Target: dynein light chain from *Ananas comosus* (the sequence may be one domain of it): MAEGAAASVARLRVSDNNRKKPAAKITLKSADMAEEMREEVFCCARAAFDGHAMEKDVAEYIKKEFDRNHGPTWHCIVGGNFGSFVTHETNHFIYFYIESKAGLLFKSG
Starting binder, a nanobody: DVQLQESGGGLVQAGGSLRLSCAASGSLSSFIYVGWWRQAPGKEREFVARIARDGSIRLADSVKGRFTISIDSAENTLALQMNRLKPEDTAVYYCFALGYPPYWGQGTQVTVSS
Nothing here was measured in a laboratory: the structures are computed, and each effect was called from how a structure prediction model rated the modelled interface.

The first variant had aspartate in place of Ser29, in CDR1 of the nanobody (residues are numbered sequentially along each chain shown), and it was predicted to bind better than the starting sequence. The contacts do not explain why. Ser29 had no steady contact with the target, and neither did Asp29, although the modelled pose shifted. The swap added a negative charge away from the contact surface, so any benefit was presumably indirect. It was carried forward, and the variant with Asp29 became the parent sequence.

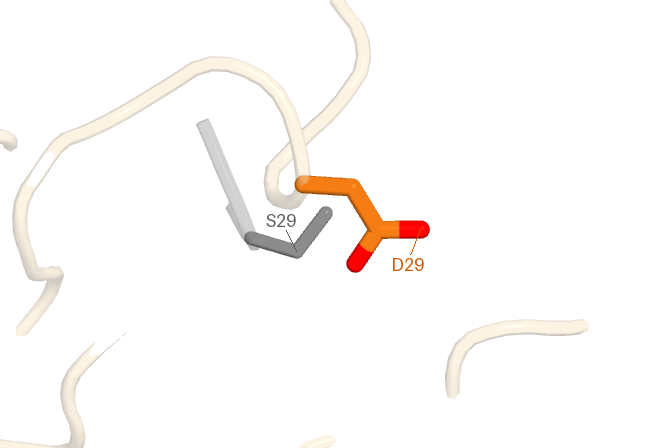
Close-up of aspartate in place of Ser29, with the old side chain in gray and the new one in orange; target residues would be blue, but none is close enough to be drawn. Throughout, dashed lines are the polar contacts of just the one model drawn; some don't hold up in repeat predictions, and the text doesn't count them.

The next variant put tyrosine in place of Leu98, in CDR3, and the predicted effect was strongly negative. In the parent sequence, Leu98 packed against Glu39 and Cys43, two helical residues of the target. With Tyr98 the model no longer settled on a trustworthy placement, so no new contacts can be described. The larger, partly polar aromatic side chain may simply not fit where leucine did. The parent sequence was unchanged.

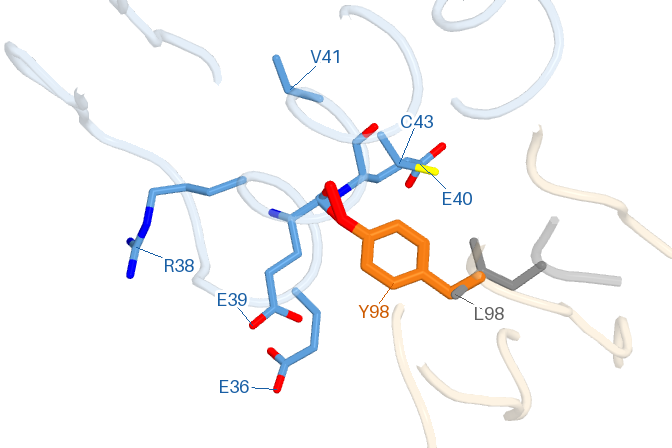
Close-up of tyrosine in place of Leu98, with target residues including Glu39, Glu40 and Cys43.

With aspartate in place of Leu98, predicted affinity decreased sharply. The leucine had offered a greasy surface to Cys43 and to the carbon chain of Glu39. Aspartate is small and negatively charged, and it would sit among target glutamates, so repulsion is a likely contributor. The model gave no dependable pose from which to check this. Leu98 stayed in the parent sequence.

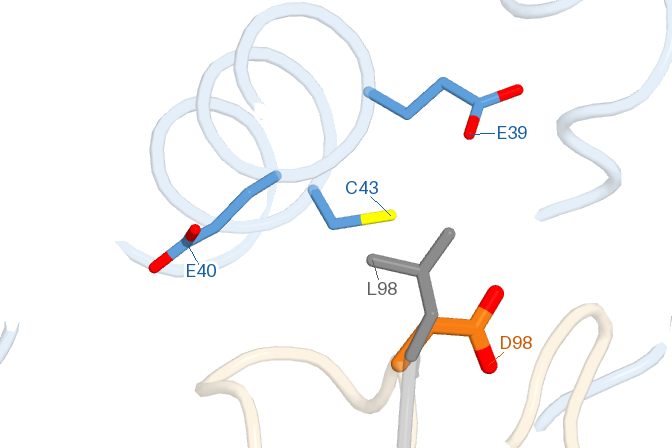
Close-up of aspartate in place of Leu98, the variant laid onto the earlier design's pose, with target residues Glu39, Glu40 and Cys43.

Valine in place of Leu98 was also predicted to be strongly deleterious. This swap kept the side chain hydrophobic but made it smaller. Leucine's contacts with Glu39 and Cys43 could not be traced in the variant, because its placement was not reliable. A plausible reading is that valine is too short to fill the same space, which would mean that being hydrophobic is not enough at this position. The parent sequence was kept.

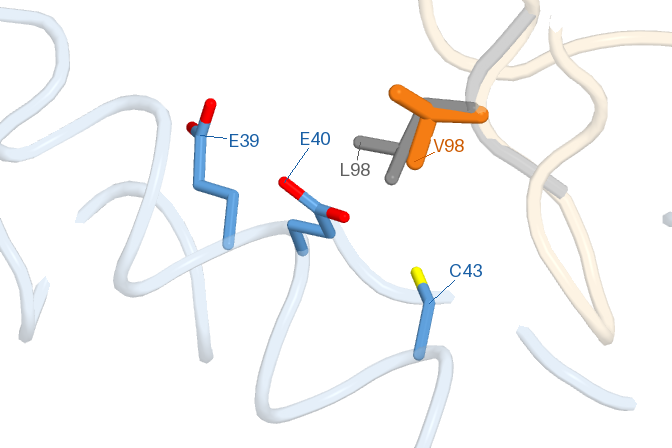
Close-up of valine in place of Leu98, the variant laid onto the earlier design's pose, with target residues Glu39, Glu40 and Cys43.

Histidine in place of Leu98 was predicted to weaken binding by a large margin. It exchanged the hydrophobic side chain that packed on Glu39 and Cys43 for a polar aromatic ring. Nearby glutamates might seem to welcome histidine, but the model offered no credible pose showing such a contact. The loss of hydrophobic character is the likelier issue. The parent sequence did not change.

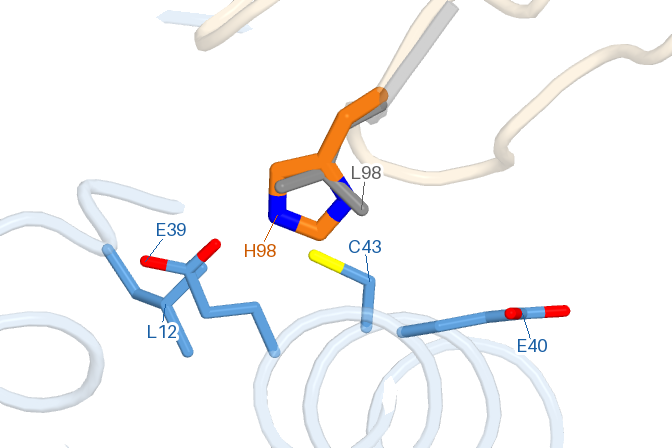
Close-up of histidine in place of Leu98, the variant laid onto the earlier design's pose, with target residues including Glu39, Glu40 and Cys43.

Lysine in place of Arg50, in CDR2, was predicted to strengthen binding. In the parent sequence Arg50 made no steady contact with the target. Lys50 packed on Glu36 and formed salt bridges with Glu36 and Glu39, both on the target's helical surface. The pose shifted as well, and Tyr33 of the binder gained a hydrogen bond to Glu39. Both side chains are positively charged, so charge alone cannot account for the gain; the new contacts probably do. Lys50 joined Asp29 in the parent sequence.

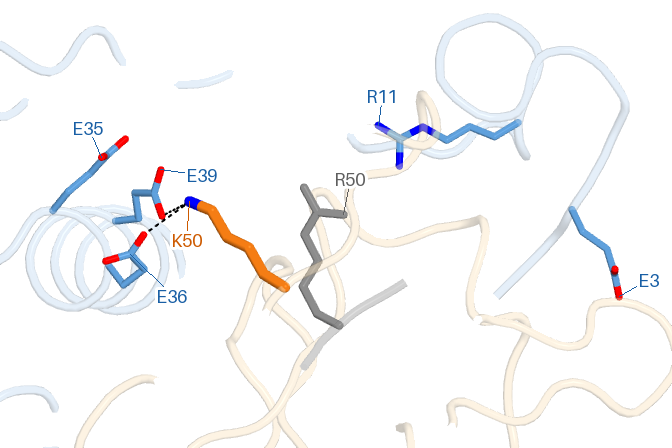
Close-up of lysine in place of Arg50, with target residues including Glu35, Glu36 and Glu39.

Methionine in place of Phe31, in CDR1, was predicted to be about neutral. Neither side chain made a steady contact with the target, which fits the small effect. The pose did shift, and Tyr33 lost its hydrogen bond to Glu39, yet the prediction hardly moved. That bond therefore does not seem decisive by itself. The swap was not carried forward, and Phe31 remained.

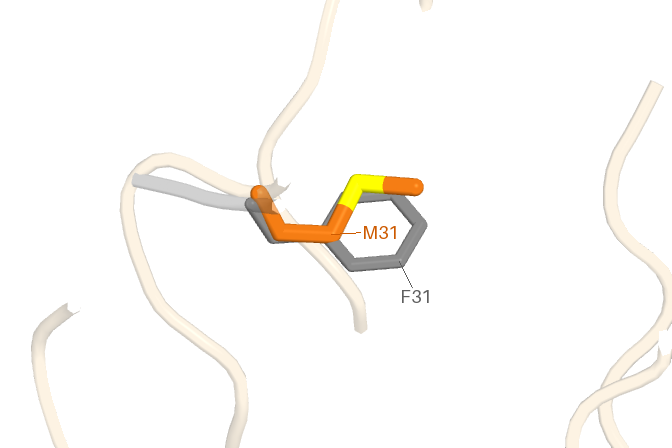
Close-up of methionine in place of Phe31, with no target residue close enough to be drawn.

The next swap was alanine in place of Pro102, near the end of CDR3, and predicted affinity decreased by a large amount. Pro102 had packed on Glu40, Cys43 and Cys44 of the target, whereas Ala102 held no steady contact. The pose shifted, Tyr33 lost its hydrogen bond to Glu39, and Leu98 picked up packing on Glu40. That extra packing evidently did not compensate. Alanine is smaller than proline, and the lost surface probably matters. The parent sequence kept Pro102.

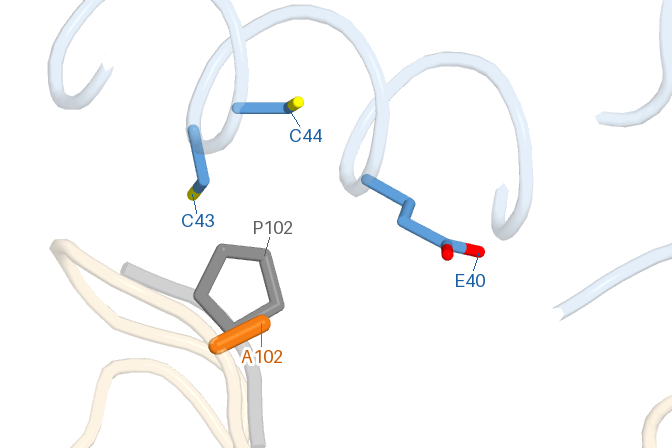
Close-up of alanine in place of Pro102, with target residues Glu40, Cys43 and Cys44.

Arginine in place of Tyr33, in CDR1, was predicted to bind worse. Tyr33 had hydrogen-bonded to Glu39 of the target, and Arg33 formed a salt bridge with the same residue while the pose shifted. On charge alone the swap looks favorable, so the contacts do not account for the drop. One possibility is that the salt bridge did not repay the loss of the aromatic ring. Tyr33 was retained in the parent sequence.

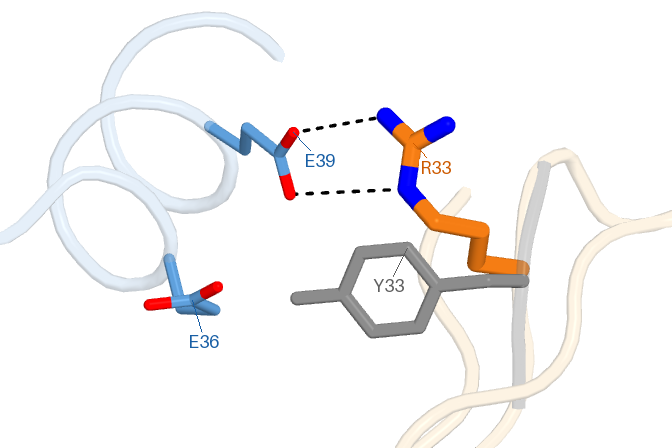
Close-up of arginine in place of Tyr33, with target residues Glu36 and Glu39.

For valine in place of Tyr100, in CDR3, the predicted effect was positive. Tyr100 had packed on Arg46 of the target. Val100 packed on Arg46 too, and also on Cys43 and Ala47, with a shift in the pose. The smaller side chain probably sits more closely against this part of the helical surface, where Cys43 and Ala47 are themselves small. Val100 was carried forward, so the parent sequence now had Asp29, Lys50 and Val100.

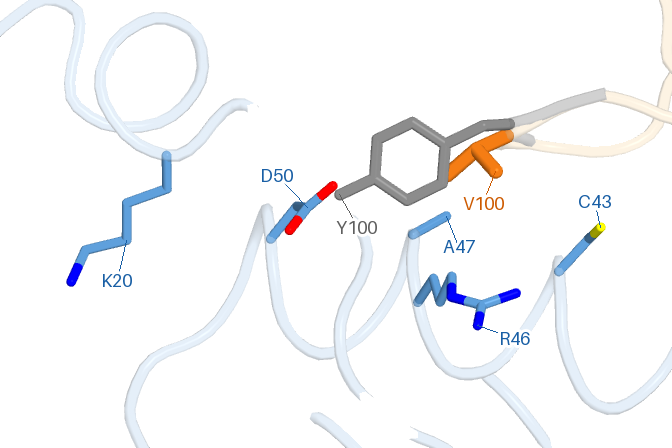
Close-up of valine in place of Tyr100, with target residues including Cys43, Arg46 and Ala47.

Arginine in place of Tyr33 was then tried on this new parent sequence, and it was predicted to weaken binding. As before, a hydrogen bond to Glu39 of the target gave way to a salt bridge with it. No other change in contacts stood out. The opposite charges should attract, so the result again suggests that tyrosine contributes something, perhaps its aromatic bulk, that arginine does not replace. The parent sequence stayed as it was.

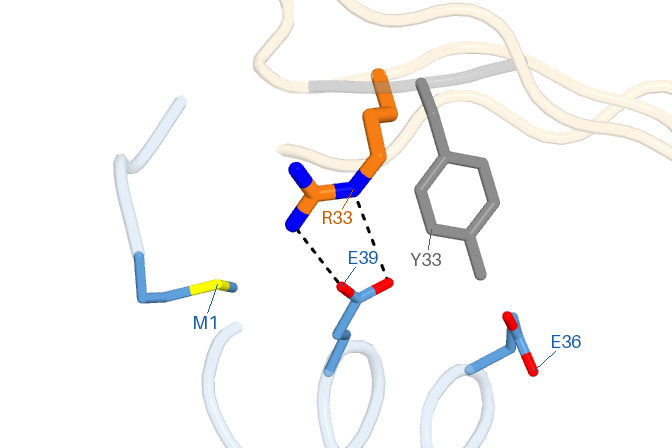
Close-up of arginine in place of Tyr33 in the variant carrying Val100, with target residues including Glu36 and Glu39.

Serine in place of Pro101, in CDR3, was predicted to be strongly deleterious. Pro101 had packed on Ala47 of the target, but Ser101 only grazed Ala47 and Cys43. The effect spread to neighbors: Val100 lost its packing on Cys43 and Arg46, and Tyr33 lost its hydrogen bond to Glu39. Serine is smaller and more polar than proline, so it likely makes a poorer partner for Ala47. The parent sequence kept Pro101.

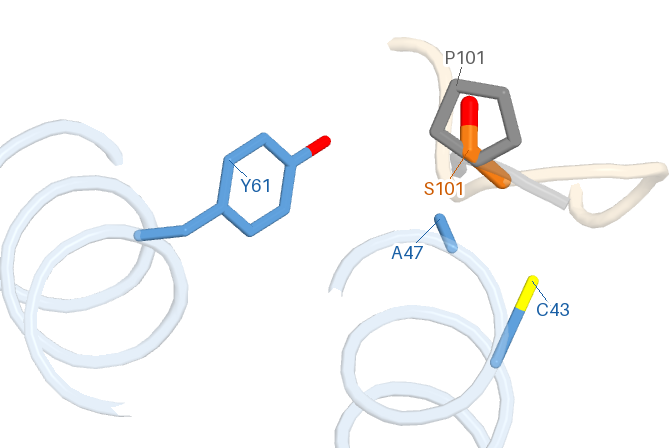
Close-up of serine in place of Pro101, with target residues Cys43, Ala47 and Tyr61.

With histidine in place of Lys50, in CDR2, the variant was predicted to bind worse. Lys50 had packed on Glu36 and made salt bridges with Glu36 and Glu39 of the target. His50 had only marginal contact with either. Histidine is mostly uncharged at neutral pH, and the loss of a firm positive charge beside two glutamates is a reasonable explanation. Lys50 remained in the parent sequence.

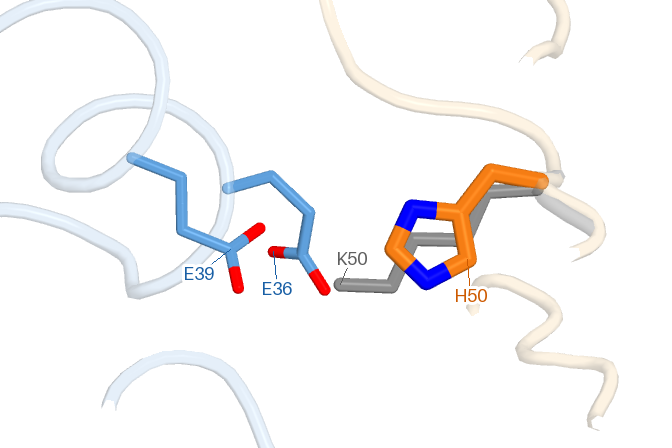
Close-up of histidine in place of Lys50, the old binder laid onto the new pose, with target residues Glu36 and Glu39.

Threonine in place of Pro101 was predicted to lower affinity greatly. Unlike serine, Thr101 kept its packing on Ala47 of the target, so the direct contact does not explain the result. The losses were elsewhere: Val100 no longer packed on Cys43 or Arg46, and Tyr33 no longer hydrogen-bonded to Glu39. Proline's rigid ring may help hold CDR3 in shape, which threonine could not do. The parent sequence was not altered.

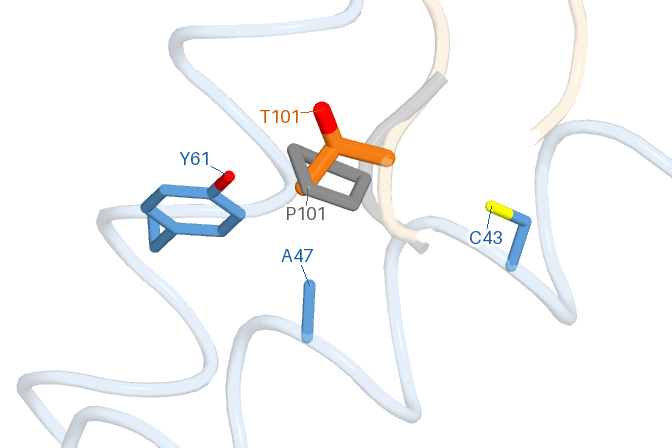
Close-up of threonine in place of Pro101, with target residues Cys43, Ala47 and Tyr61.

Next came arginine in place of Leu98, and the predicted effect was negative and large. The leucine packed on Glu39 and Cys43 of the target. Arginine is long and positively charged, and could in principle pair with a glutamate, but the model reached no firm placement, so no such pairing can be claimed. Burying a charged group where a hydrophobic one had packed is the probable cost. Leu98 was kept.

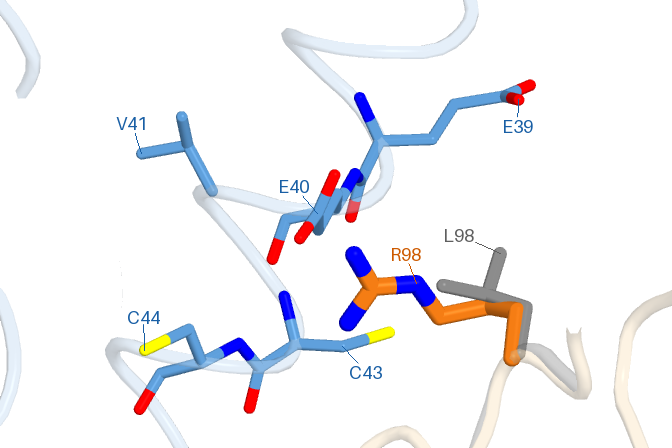
Close-up of arginine in place of Leu98, the variant laid onto the earlier design's pose, with target residues including Glu39, Glu40 and Cys43.

Leucine in place of Pro101 was predicted to weaken binding severely. Leu101 made only slight contact with Ala47 and Tyr61 of the target. Val100 lost its packing on Cys43 and Arg46, while Tyr33 exchanged its hydrogen bond to Glu39 for packing on that residue. Leucine is hydrophobic and larger than proline, so neither greasiness nor size seems to substitute for proline here. The parent sequence still carried Pro101.

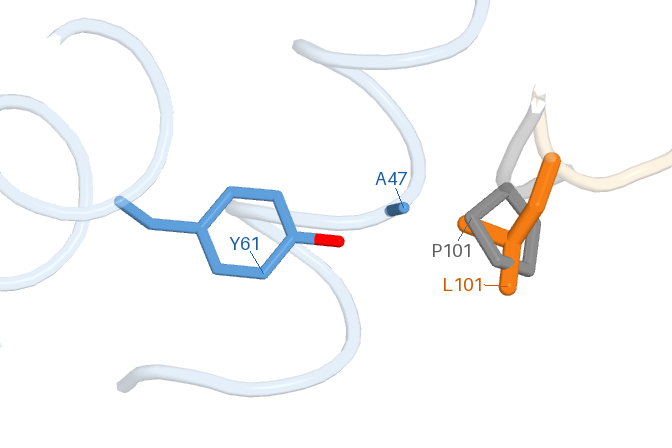
Close-up of leucine in place of Pro101, with target residues Ala47 and Tyr61.

Threonine in place of Val100 was predicted to be close to neutral. Thr100 kept the packing on Arg46 and Ala47 of the target and lost only that on Cys43. The two side chains are nearly the same size, which probably explains why the added hydroxyl group made so little difference. Val100 stayed in the parent sequence.

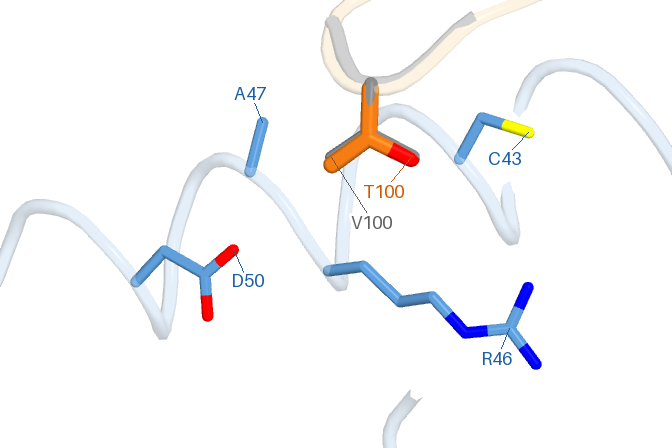
Close-up of threonine in place of Val100, with target residues including Cys43, Arg46 and Ala47.

Alanine in place of Pro102 was also tried with Val100 present, and it was predicted to bind worse. The packing of Pro102 on Glu40, Cys43 and Cys44 disappeared, and Ala102 made no steady contact. Three further contacts went with it: the hydrogen bond from Tyr33 to Glu39, the packing of Trp37 on the target's Met37, and the hydrogen bond from Trp104 to Glu40. Alanine's smaller surface again seems the simplest reason. Pro102 was kept.

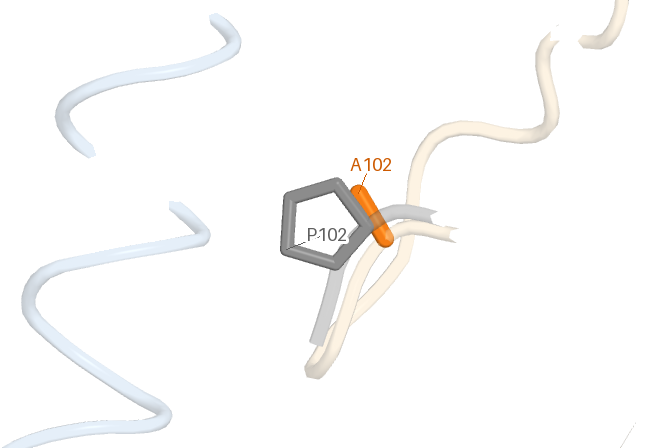
Close-up of alanine in place of Pro102 in the variant carrying Val100, the old binder laid onto the new pose, with no target residue close enough to be drawn.

Isoleucine in place of Leu98 was predicted to decrease affinity strongly. Ile98 still packed on Cys43 of the target but lost the packing on Glu39. Leucine and isoleucine are equally large and similarly hydrophobic, and differ in where the chain branches. The position therefore appears sensitive to side-chain shape as well as character. The parent sequence was left unchanged.

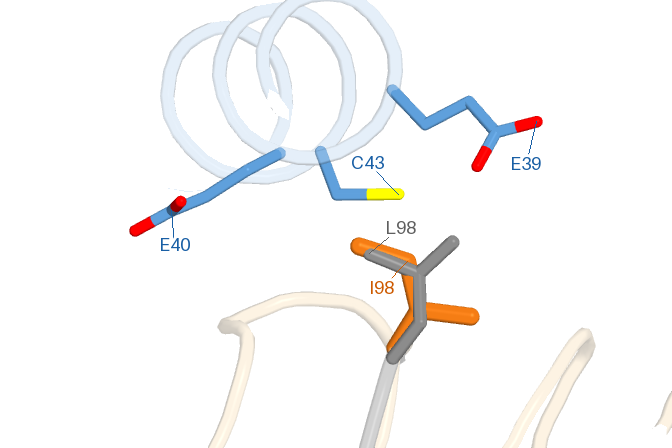
Close-up of isoleucine in place of Leu98, with target residues Glu39, Glu40 and Cys43.

The overall best was thus the starting nanobody with three swaps, Asp29, Lys50 and Val100, and it was predicted to bind far better than the start.
Final binder: DVQLQESGGGLVQAGGSLRLSCAASGSLDSFIYVGWWRQAPGKEREFVAKIARDGSIRLADSVKGRFTISIDSAENTLALQMNRLKPEDTAVYYCFALGVPPYWGQGTQVTVSS

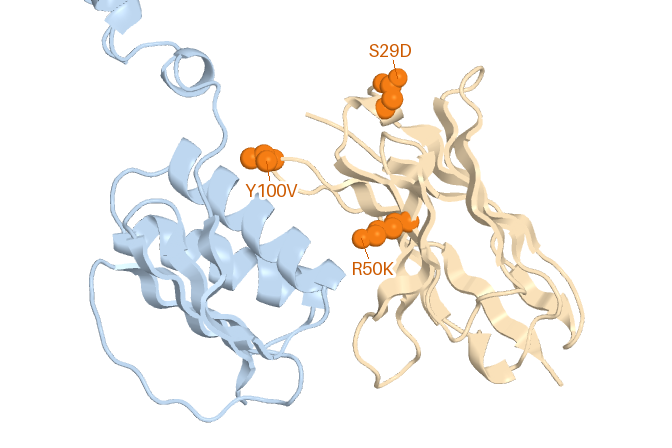
The whole final complex, with the target in pale blue, the binder in pale orange, and the side chains that differ from the start shown as orange spheres.

The predictions favor a binder that lays a compact, hydrophobic CDR3 against the target's helical surface and places positive charge beside its glutamates. Leu98 is the most exacting position: larger, smaller, polar, charged and differently branched replacements were all predicted to be much worse, so leucine is best left alone. Pro101 and Pro102 should also stay. Serine, threonine and leucine all did badly in place of Pro101, even where contact with Ala47 survived, and alanine in place of Pro102 gave up the packing on Glu40, Cys43 and Cys44. Position 100 wants a modest side chain facing Cys43, Arg46 and Ala47; valine was favored over tyrosine, and threonine was about as good as valine.

In CDR2, position 50 favors lysine, which can reach Glu36 and Glu39. Arginine made no steady contact there and histidine barely any, so a positive charge helps only if it is placed to meet the glutamates. In CDR1, Tyr33 is preferred to arginine, despite the arginine's salt bridge. Position 31 tolerated methionine, and aspartate at position 29 was favored for reasons the contacts do not show.

Several contacts in the final model were never varied, so their importance is inferred only from the modelled pose. Trp37, Phe47, Phe96 and Trp104 supply aromatic packing, Arg58 forms a salt bridge with Glu36, Arg45 hydrogen-bonds to the backbone of Asn69, and Glu44 pairs with Lys107, though it also lies close to the like-charged Glu89. The main things to avoid are a polar or reshaped residue at position 98, any loss of the two prolines, and the loss of lysine's charge at position 50. Whether any of these nanobodies really binds the target remains unknown.